Our target was an immunity protein 35 domain-containing protein from Flavobacteriales. Its binding site lay across a set of beta strands and their neighbouring loops, with hydrophobic side chains interspersed among polar and charged ones.

The target sequence: MNLTEKEAIELGLKIMKDISFLFDESDNIIAVYTDKSETKVISNNSWLVGFPYGKEDYGRNVGANLIIDDELKKGIDISFRNGSITLGYDEEKDKYFVAKKFP

We began with this 70-residue helical minibinder: SPEKRRALRRMLKSLEELYRKLEERLRAEAAEHGVFGKEAYEEYVRTSPLGFTYRRFYRIVLILEVALSQ

In silico complex, binder last:
Amino acid sequence: MNLTEKEAIELGLKIMKDISFLFDESDNIIAVYTDKSETKVISNNSWLVGFPYGKEDYGRNVGANLIIDDELKKGIDISFRNGSITLGYDEEKDKYFVAKKFP
Amino acid sequence: SPEKRRALRRMLKSLEELYRKLEERLRAEAAEHGVFGKEAYEEYVRTSPLGFTYRRFYRIVLILEVALSQ
């Protein structure tokens, strides 16, 4: 474990701000660590950071679920009710951007 | 913690509802493209943008299931 829970949440907040993804800041943010040995669906030890939507988007959907690679200390992708985003990172500007959207 | 586990269960339950709706959309979209039969549908899921989104959500479900098993 290279990031603490607090550090993973802080990185997640930075990512969401960098890409202008709106969420409900008044609700709790959930962070979950997973070791890659426990499942086949992650390639590295990872943090899942869950961001609730605001009231306009609040519902029974998951909200936005960010995957952070714990070994690289980088955001990888976000899954939300309308699709998913592959993240890019500009090292010179220290800024994340939307590299690709699905659908 | 008990609070975190309750939050994780709520997230998983909401994802199950999302899965059903995404799968309905995905099957409808596949049918519109003339995709019929199990093998053709599975290939459509692997290669289509909506299929990609569906598969990423499945990953989140598995992560949550692992977390709740601990």
């Amino acid at each position: 474990m290279n990031l603490t829970e607090k550090e993973a949440i802080e990185l997640g907040l930075k990512i969401m701000k960098d890409i202008s993804f709106l969420f409900d800041e008044s609700d709790n943010i959930i962070a979950v660590y997973t070791d890659k040995s426990e499942t086949k669906v992650i390639s590295n030890n990872s943090w899942l950071v869950g961001f609730p939507y605001g009231k306009e988007d609040y519902g029974r959907n998951v909200g936005a679920n960010l995957i952070i690679d714990d070994e690289l200390k980088k955001g990888i992708d976000i899954s939300f009710r309308n699709g998913s985003i592959t993240l890019g990172y500009d090292e010179e500007k220290d800024k994340y951007f939307v590299a690709k959207k699905f659908p | 913690s008990p609070e975190k586990r309750r939050a994780l269960r709520r997230m998983l339950k909401s994802l199950e509802e999302l899965y059903r709706k995404l799968e309905e959309r995905l099957r409808a979209e596949a049918a519109e493209h003339g995709v019929f039969g199990k093998e053709a549908y599975e290939e459509y899921v692997r290669t289509s943008p909506l299929g990609f989104t569906y598969r990423r959500f499945y990953r989140i479900v598995l992560i949550l299931e692992v977390a709740l098993s601990q």

Nothing here was measured, as the structures were predicted and every binding outcome was inferred from them. The binder's first helix lay along target residues Ile30, Val32 and Val62, while its third helix ran past Phe102, Asp77, Leu48 and Val41. Each variant carried one substitution and was compared with the template, meaning the best design up to that point.

## Variant 1: position 62

With phenylalanine in place of Leu62, the binder was predicted to bind far less avidly. Leucine, on the third helix, had rested against the target's Val41. The variant had no reliably modelled binding arrangement, so we could only infer that the larger, rigid ring fitted poorly there.

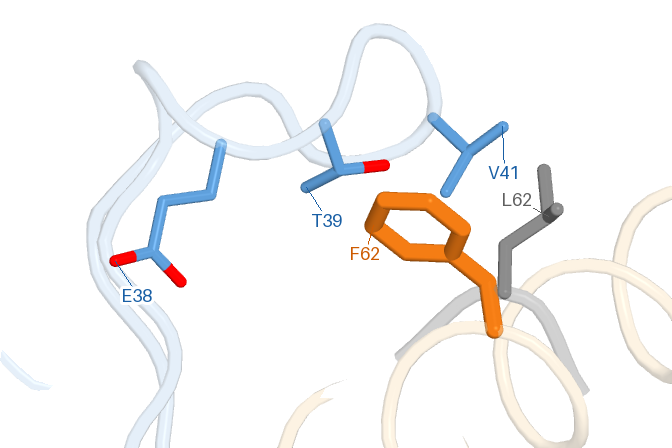
Phenylalanine (new, orange) in place of Leu62 (old, gray), with target residues Glu38, Thr39 and Val41 in blue. Throughout, dashed lines are the polar contacts of just the one model drawn; the description keeps to bonds found in a majority of the models.

## Variant 2: position 14

Glutamate in place of Ser14 left predicted affinity about the same. This first-helix serine had touched the target's Arg60 and Asn61 and hydrogen-bonded to the Arg60 backbone. Glutamate only grazed that loop and formed no salt bridge, which suggested that the serine's bond was dispensable.

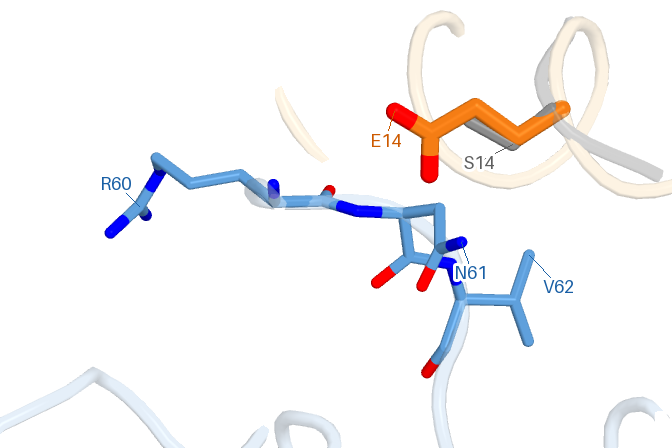
Glutamate in place of Ser14, with target residues Arg60, Asn61 and Val62.

## Variant 3: position 11

Phenylalanine in place of Met11 greatly destabilized the modelled complex. Methionine had reached from the first helix to the target's Ile30, and the variant could not be placed with confidence. Both side chains were hydrophobic, so shape or flexibility probably mattered.

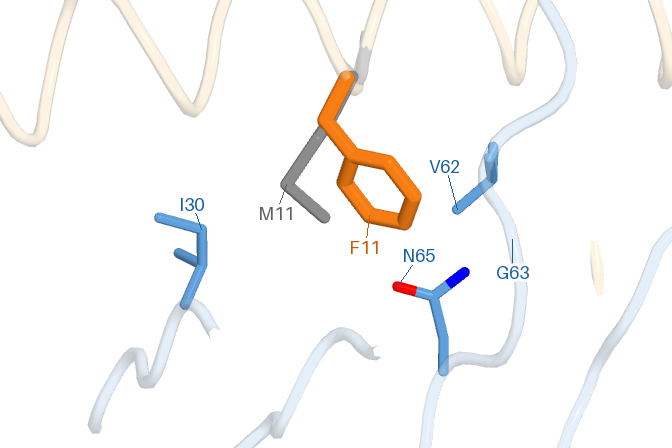
Phenylalanine in place of Met11, overlaid on the template's pose, with target residues Ile30, Val62 and Asn65.

## Variant 4: position 7

For valine in place of Ala7, the computed verdict was a roughly equivalent binder. Either side chain met the target's Ile30 from the first helix, and valine's extra carbons apparently added little.

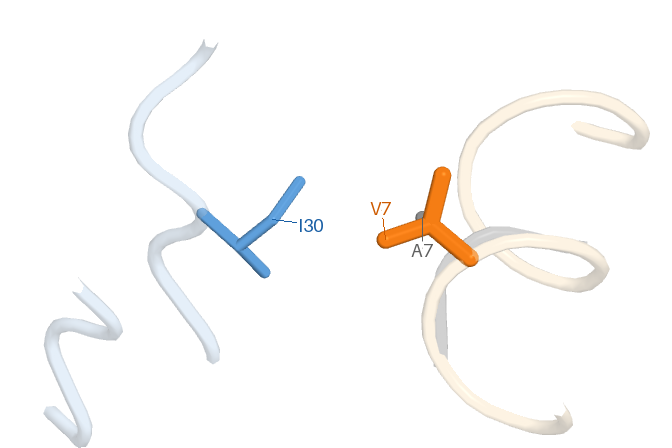
Valine in place of Ala7, with target residue Ile30.

## Variant 5: position 17

With valine in place of Glu17, the binder was expected to bind much as before. The first-helix glutamate had only brushed the target's Arg60, and valine made no lasting contact. Despite the opposite charges, there had seemingly been little to lose.

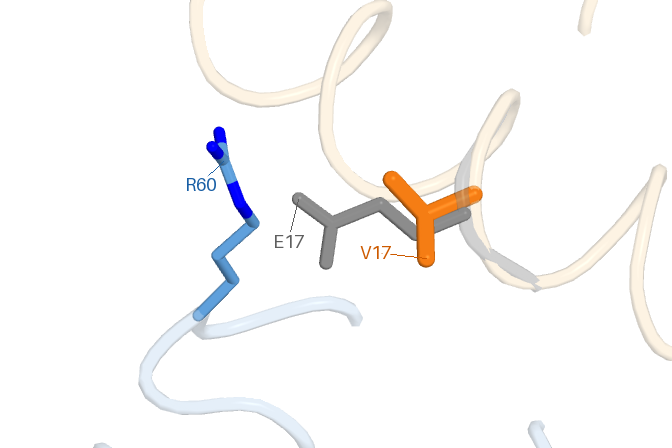
Valine in place of Glu17, with target residue Arg60.

## Variant 6: position 67

Valine in place of Ala67 had little effect on predicted affinity. It turned a glancing third-helix contact with the target's Val32 into firmer packing, and the binder's Leu8 picked up the target's Ile30. These additions brought no clear benefit, so the starting design remained the template.

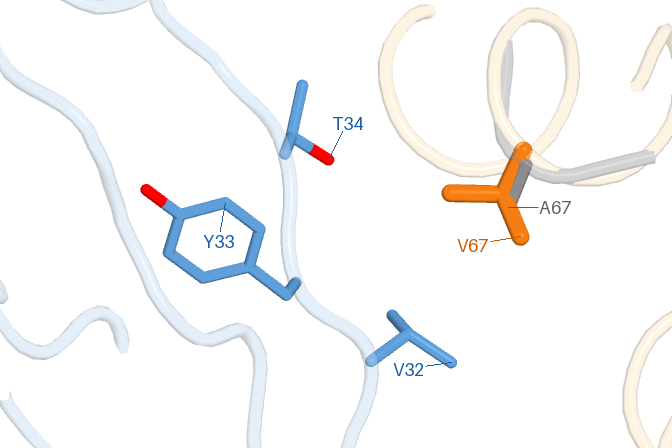
Valine in place of Ala67, with target residues Val32, Tyr33 and Thr34.

## Variant 7: position 57

Valine in place of Phe57 stabilized the modelled complex. The third-helix ring had leaned on the target's Phe80, whereas valine just skimmed Ser79. Meanwhile, the binder's Ile63 traded the target's Ile42 for Thr34. The contacts did not readily explain the gain, though removing bulk may have let the helix settle better. This variant became the template.

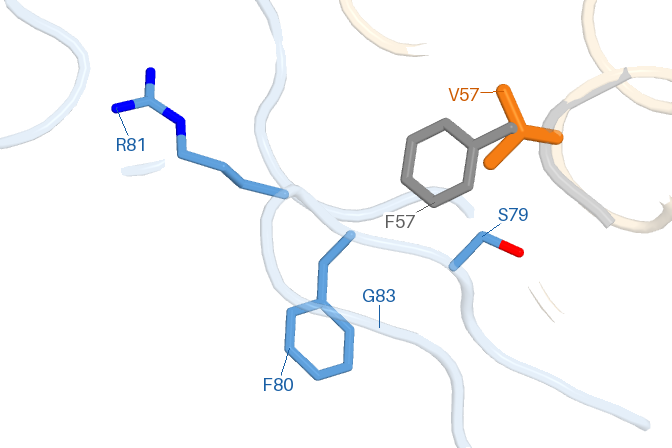
Valine in place of Phe57, with target residues Ser79, Phe80 and Arg81.

## Variant 8: position 11

For aspartate in place of Met11, the prediction was a severely impaired binder. Methionine had covered the target's Ile30, and again no dependable arrangement emerged without it. A short, charged side chain would be costly to bury there. Together with the phenylalanine result, this suggested a need for a flexible hydrophobic residue.

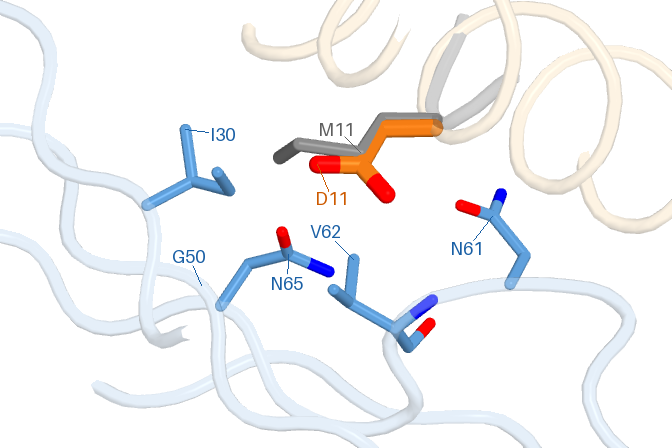
Aspartate in place of Met11, overlaid on the template's pose, with target residues Ile30, Val62 and Asn65.

## Variant 9: position 56

With asparagine in place of Arg56, the binder was predicted to bind less avidly. From the third helix, arginine had formed a salt bridge with the target's Asp77 and hydrogen bonds with Ser84 and Thr86. Asparagine scarcely reached Ser79 and Ser84, and packing shifted elsewhere too. It presumably lacked the length and charge to sustain that network.

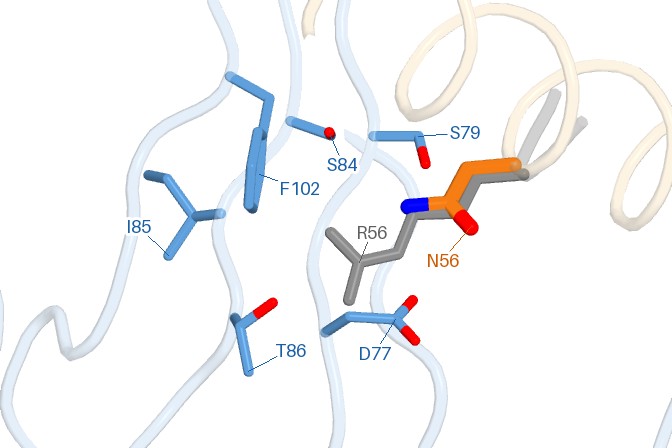
Asparagine in place of Arg56, with target residues Asp77, Ser79, Ser84 and Thr86.

## Variant 10: position 64

Tryptophan in place of Leu64 severely compromised predicted affinity. The third-helix leucine had sat against the target's Leu48. Tryptophan kept that contact, added Ile30 and Val32, and hydrogen-bonded to Asn65. However, the binder's Met11 lost Ile30, its Thr53 lost a hydrogen bond to Ser84, and its Arg59 lost Ile42. The large ring seemed to gain contacts at the expense of other binder residues.

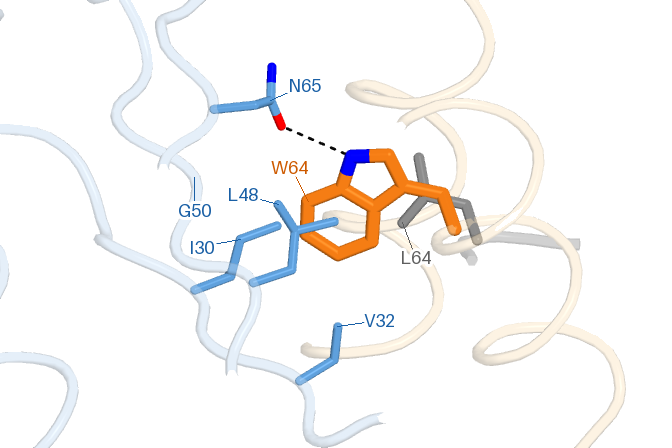
Tryptophan in place of Leu64, with target residues Ile30, Val32, Leu48 and Asn65.

## Variant 11: position 49

Tyrosine in place of Pro49 sharply destabilized the modelled complex. Proline, early in the third helix, had nestled against the target's Pro103, while tyrosine lay against Lys100 instead. The binder's Leu18 also left the target's Arg81, and its Thr53 lost the bond to Ser84, suggesting that the disturbance spread across the interface.

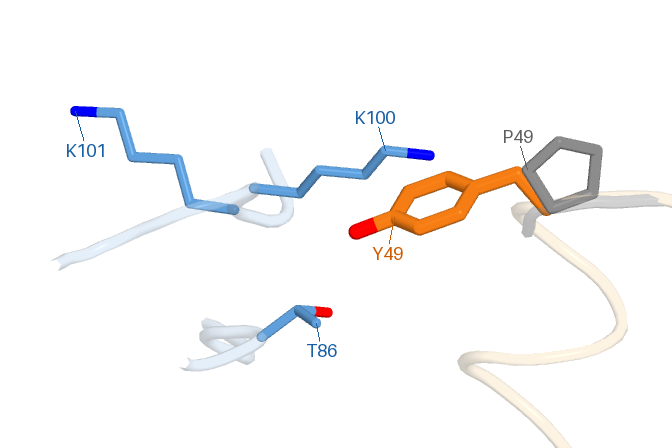
Tyrosine in place of Pro49, with the template overlaid on the variant's pose and target residues Thr86, Lys100 and Lys101.

## Variant 12: position 53

For arginine in place of Thr53, the computed verdict was a comparable binder. This third-helix threonine had touched the target's Gly83 and hydrogen-bonded to Ser84 and the Phe102 backbone. Arginine bonded instead to the backbone of Phe80 and Arg81, and lay along Asn82 and Gly83. The new bonds may have compensated for the old, even though the binder's Pro49 left Pro103. The template kept threonine.

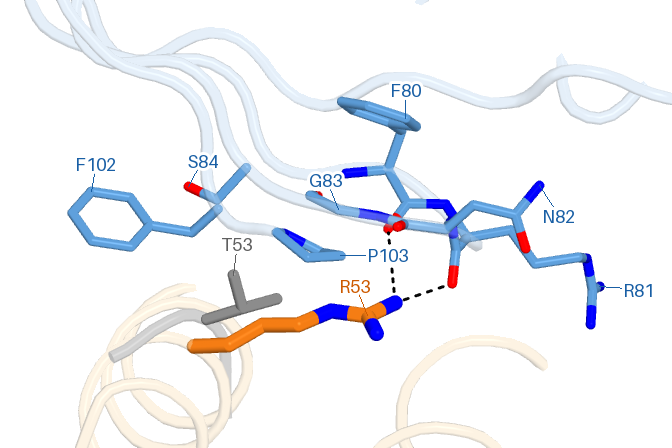
Arginine in place of Thr53, with target residues Phe80 through Ser84 and Phe102.

## Variant 13: position 53

With valine in place of Thr53, the binder was expected to bind less tightly. Valine, similar in shape but without the hydroxyl, touched the target's Phe102 and made no hydrogen bonds. Despite some new packing elsewhere, the binder's Lys4 lost its salt bridge to Glu5, and its Gln70 lost a bond to Glu38. Since arginine had been tolerated, hydrogen bonding seemed more important here than size.

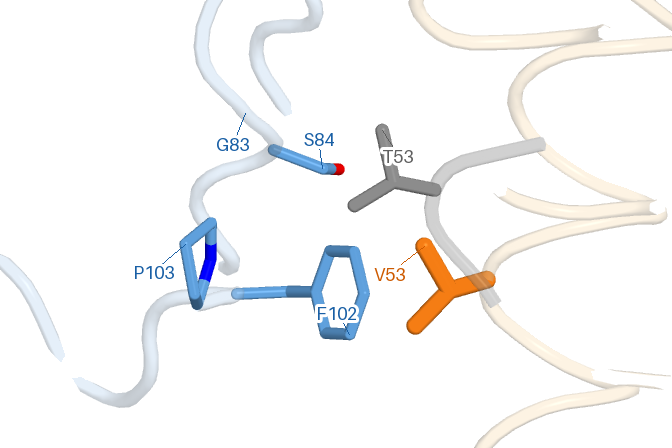
Valine in place of Thr53, with target residues Gly83, Ser84, Phe102 and Pro103.

## Variant 14: position 52

Isoleucine in place of Phe52 boosted predicted affinity. Both residues met the target's Phe102, but now the binder's Arg56, a turn along the third helix, touched that ring as well. The smaller side chain may have made room for it. Isoleucine joined Val57 in the template.

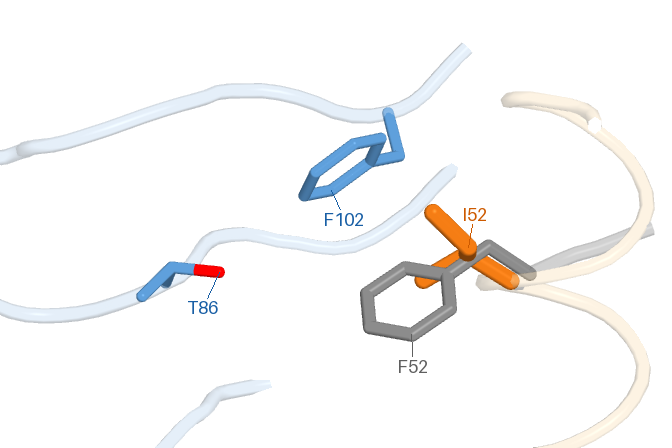
Isoleucine in place of Phe52, with target residues Thr86 and Phe102.

## Variant 15: position 21

Glutamate in place of Lys21 made the modelled complex more stable. The first-helix lysine had no persistent partner on the target, whereas glutamate formed a salt bridge with Arg81. The binder's Arg56 also gained a hydrogen bond to the target's Ile85 backbone. The new charge pairing was the likely reason for the gain, and this substitution was carried forward.

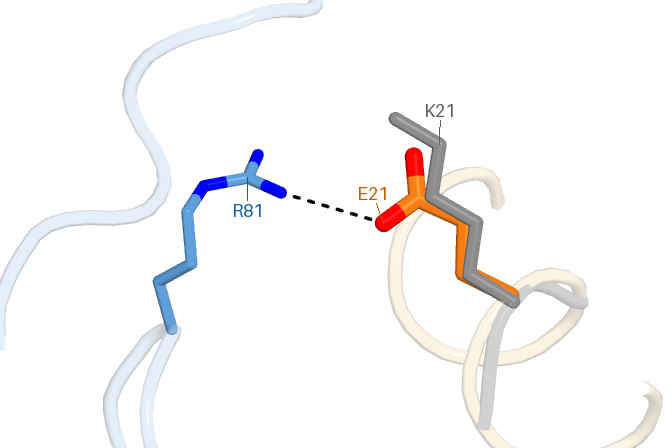
Glutamate in place of Lys21, with target residue Arg81.

## Variant 16: position 17

For alanine in place of Glu17, the prediction was an essentially equivalent binder. Like valine earlier, alanine gave up the faint contact with the target's Arg60 at no evident cost, and the template stayed as it was.

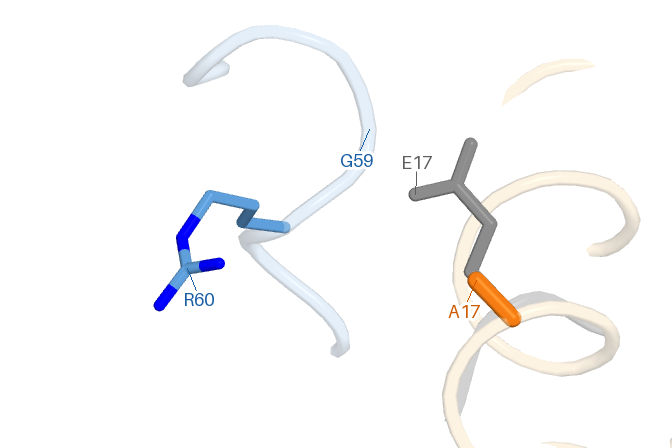
Alanine in place of Glu17, with target residues Gly59 and Arg60.

## What the predictions favored

The best design combined Glu21, Ile52 and Val57. It had a confidently modelled interface and was predicted to bind far better than the starting design.

Its sequence: SPEKRRALRRMLKSLEELYRELEERLRAEAAEHGVFGKEAYEEYVRTSPLGITYRRVYRIVLILEVALSQ

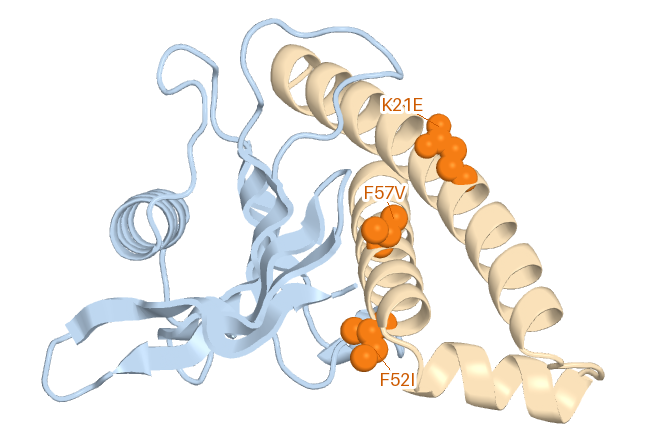
The final complex, with the target pale blue, the binder pale orange, and the binder's Glu21, Ile52 and Val57 as orange spheres.

So what did this target want from a binder? First, the predictions favored hydrophobic side chains of moderate size: flexible Met11 against the target's Ile30, Leu62 against Val41, Leu64 against Leu48, Pro49 against Pro103 and Ile52 against Phe102, along with a compact valine at position 57.

Second, they favored polar groups that could reach their partners. These were the binder's long, positive Arg56 for the target's Asp77, Ser84 and Thr86, a hydrogen-bonding side chain at position 53, and an acidic one at position 21 for Arg81. Binder positions 7, 14, 17 and 67 tolerated the substitutions tried.

Finally, the predictions argued against aspartate at binder position 11, a short neutral residue at 56 and a nonpolar one at 53. Above all, they disfavored aromatic bulk, since at positions 11, 49, 52, 57, 62 and 64 a smaller hydrophobic residue fared better than the aromatic one.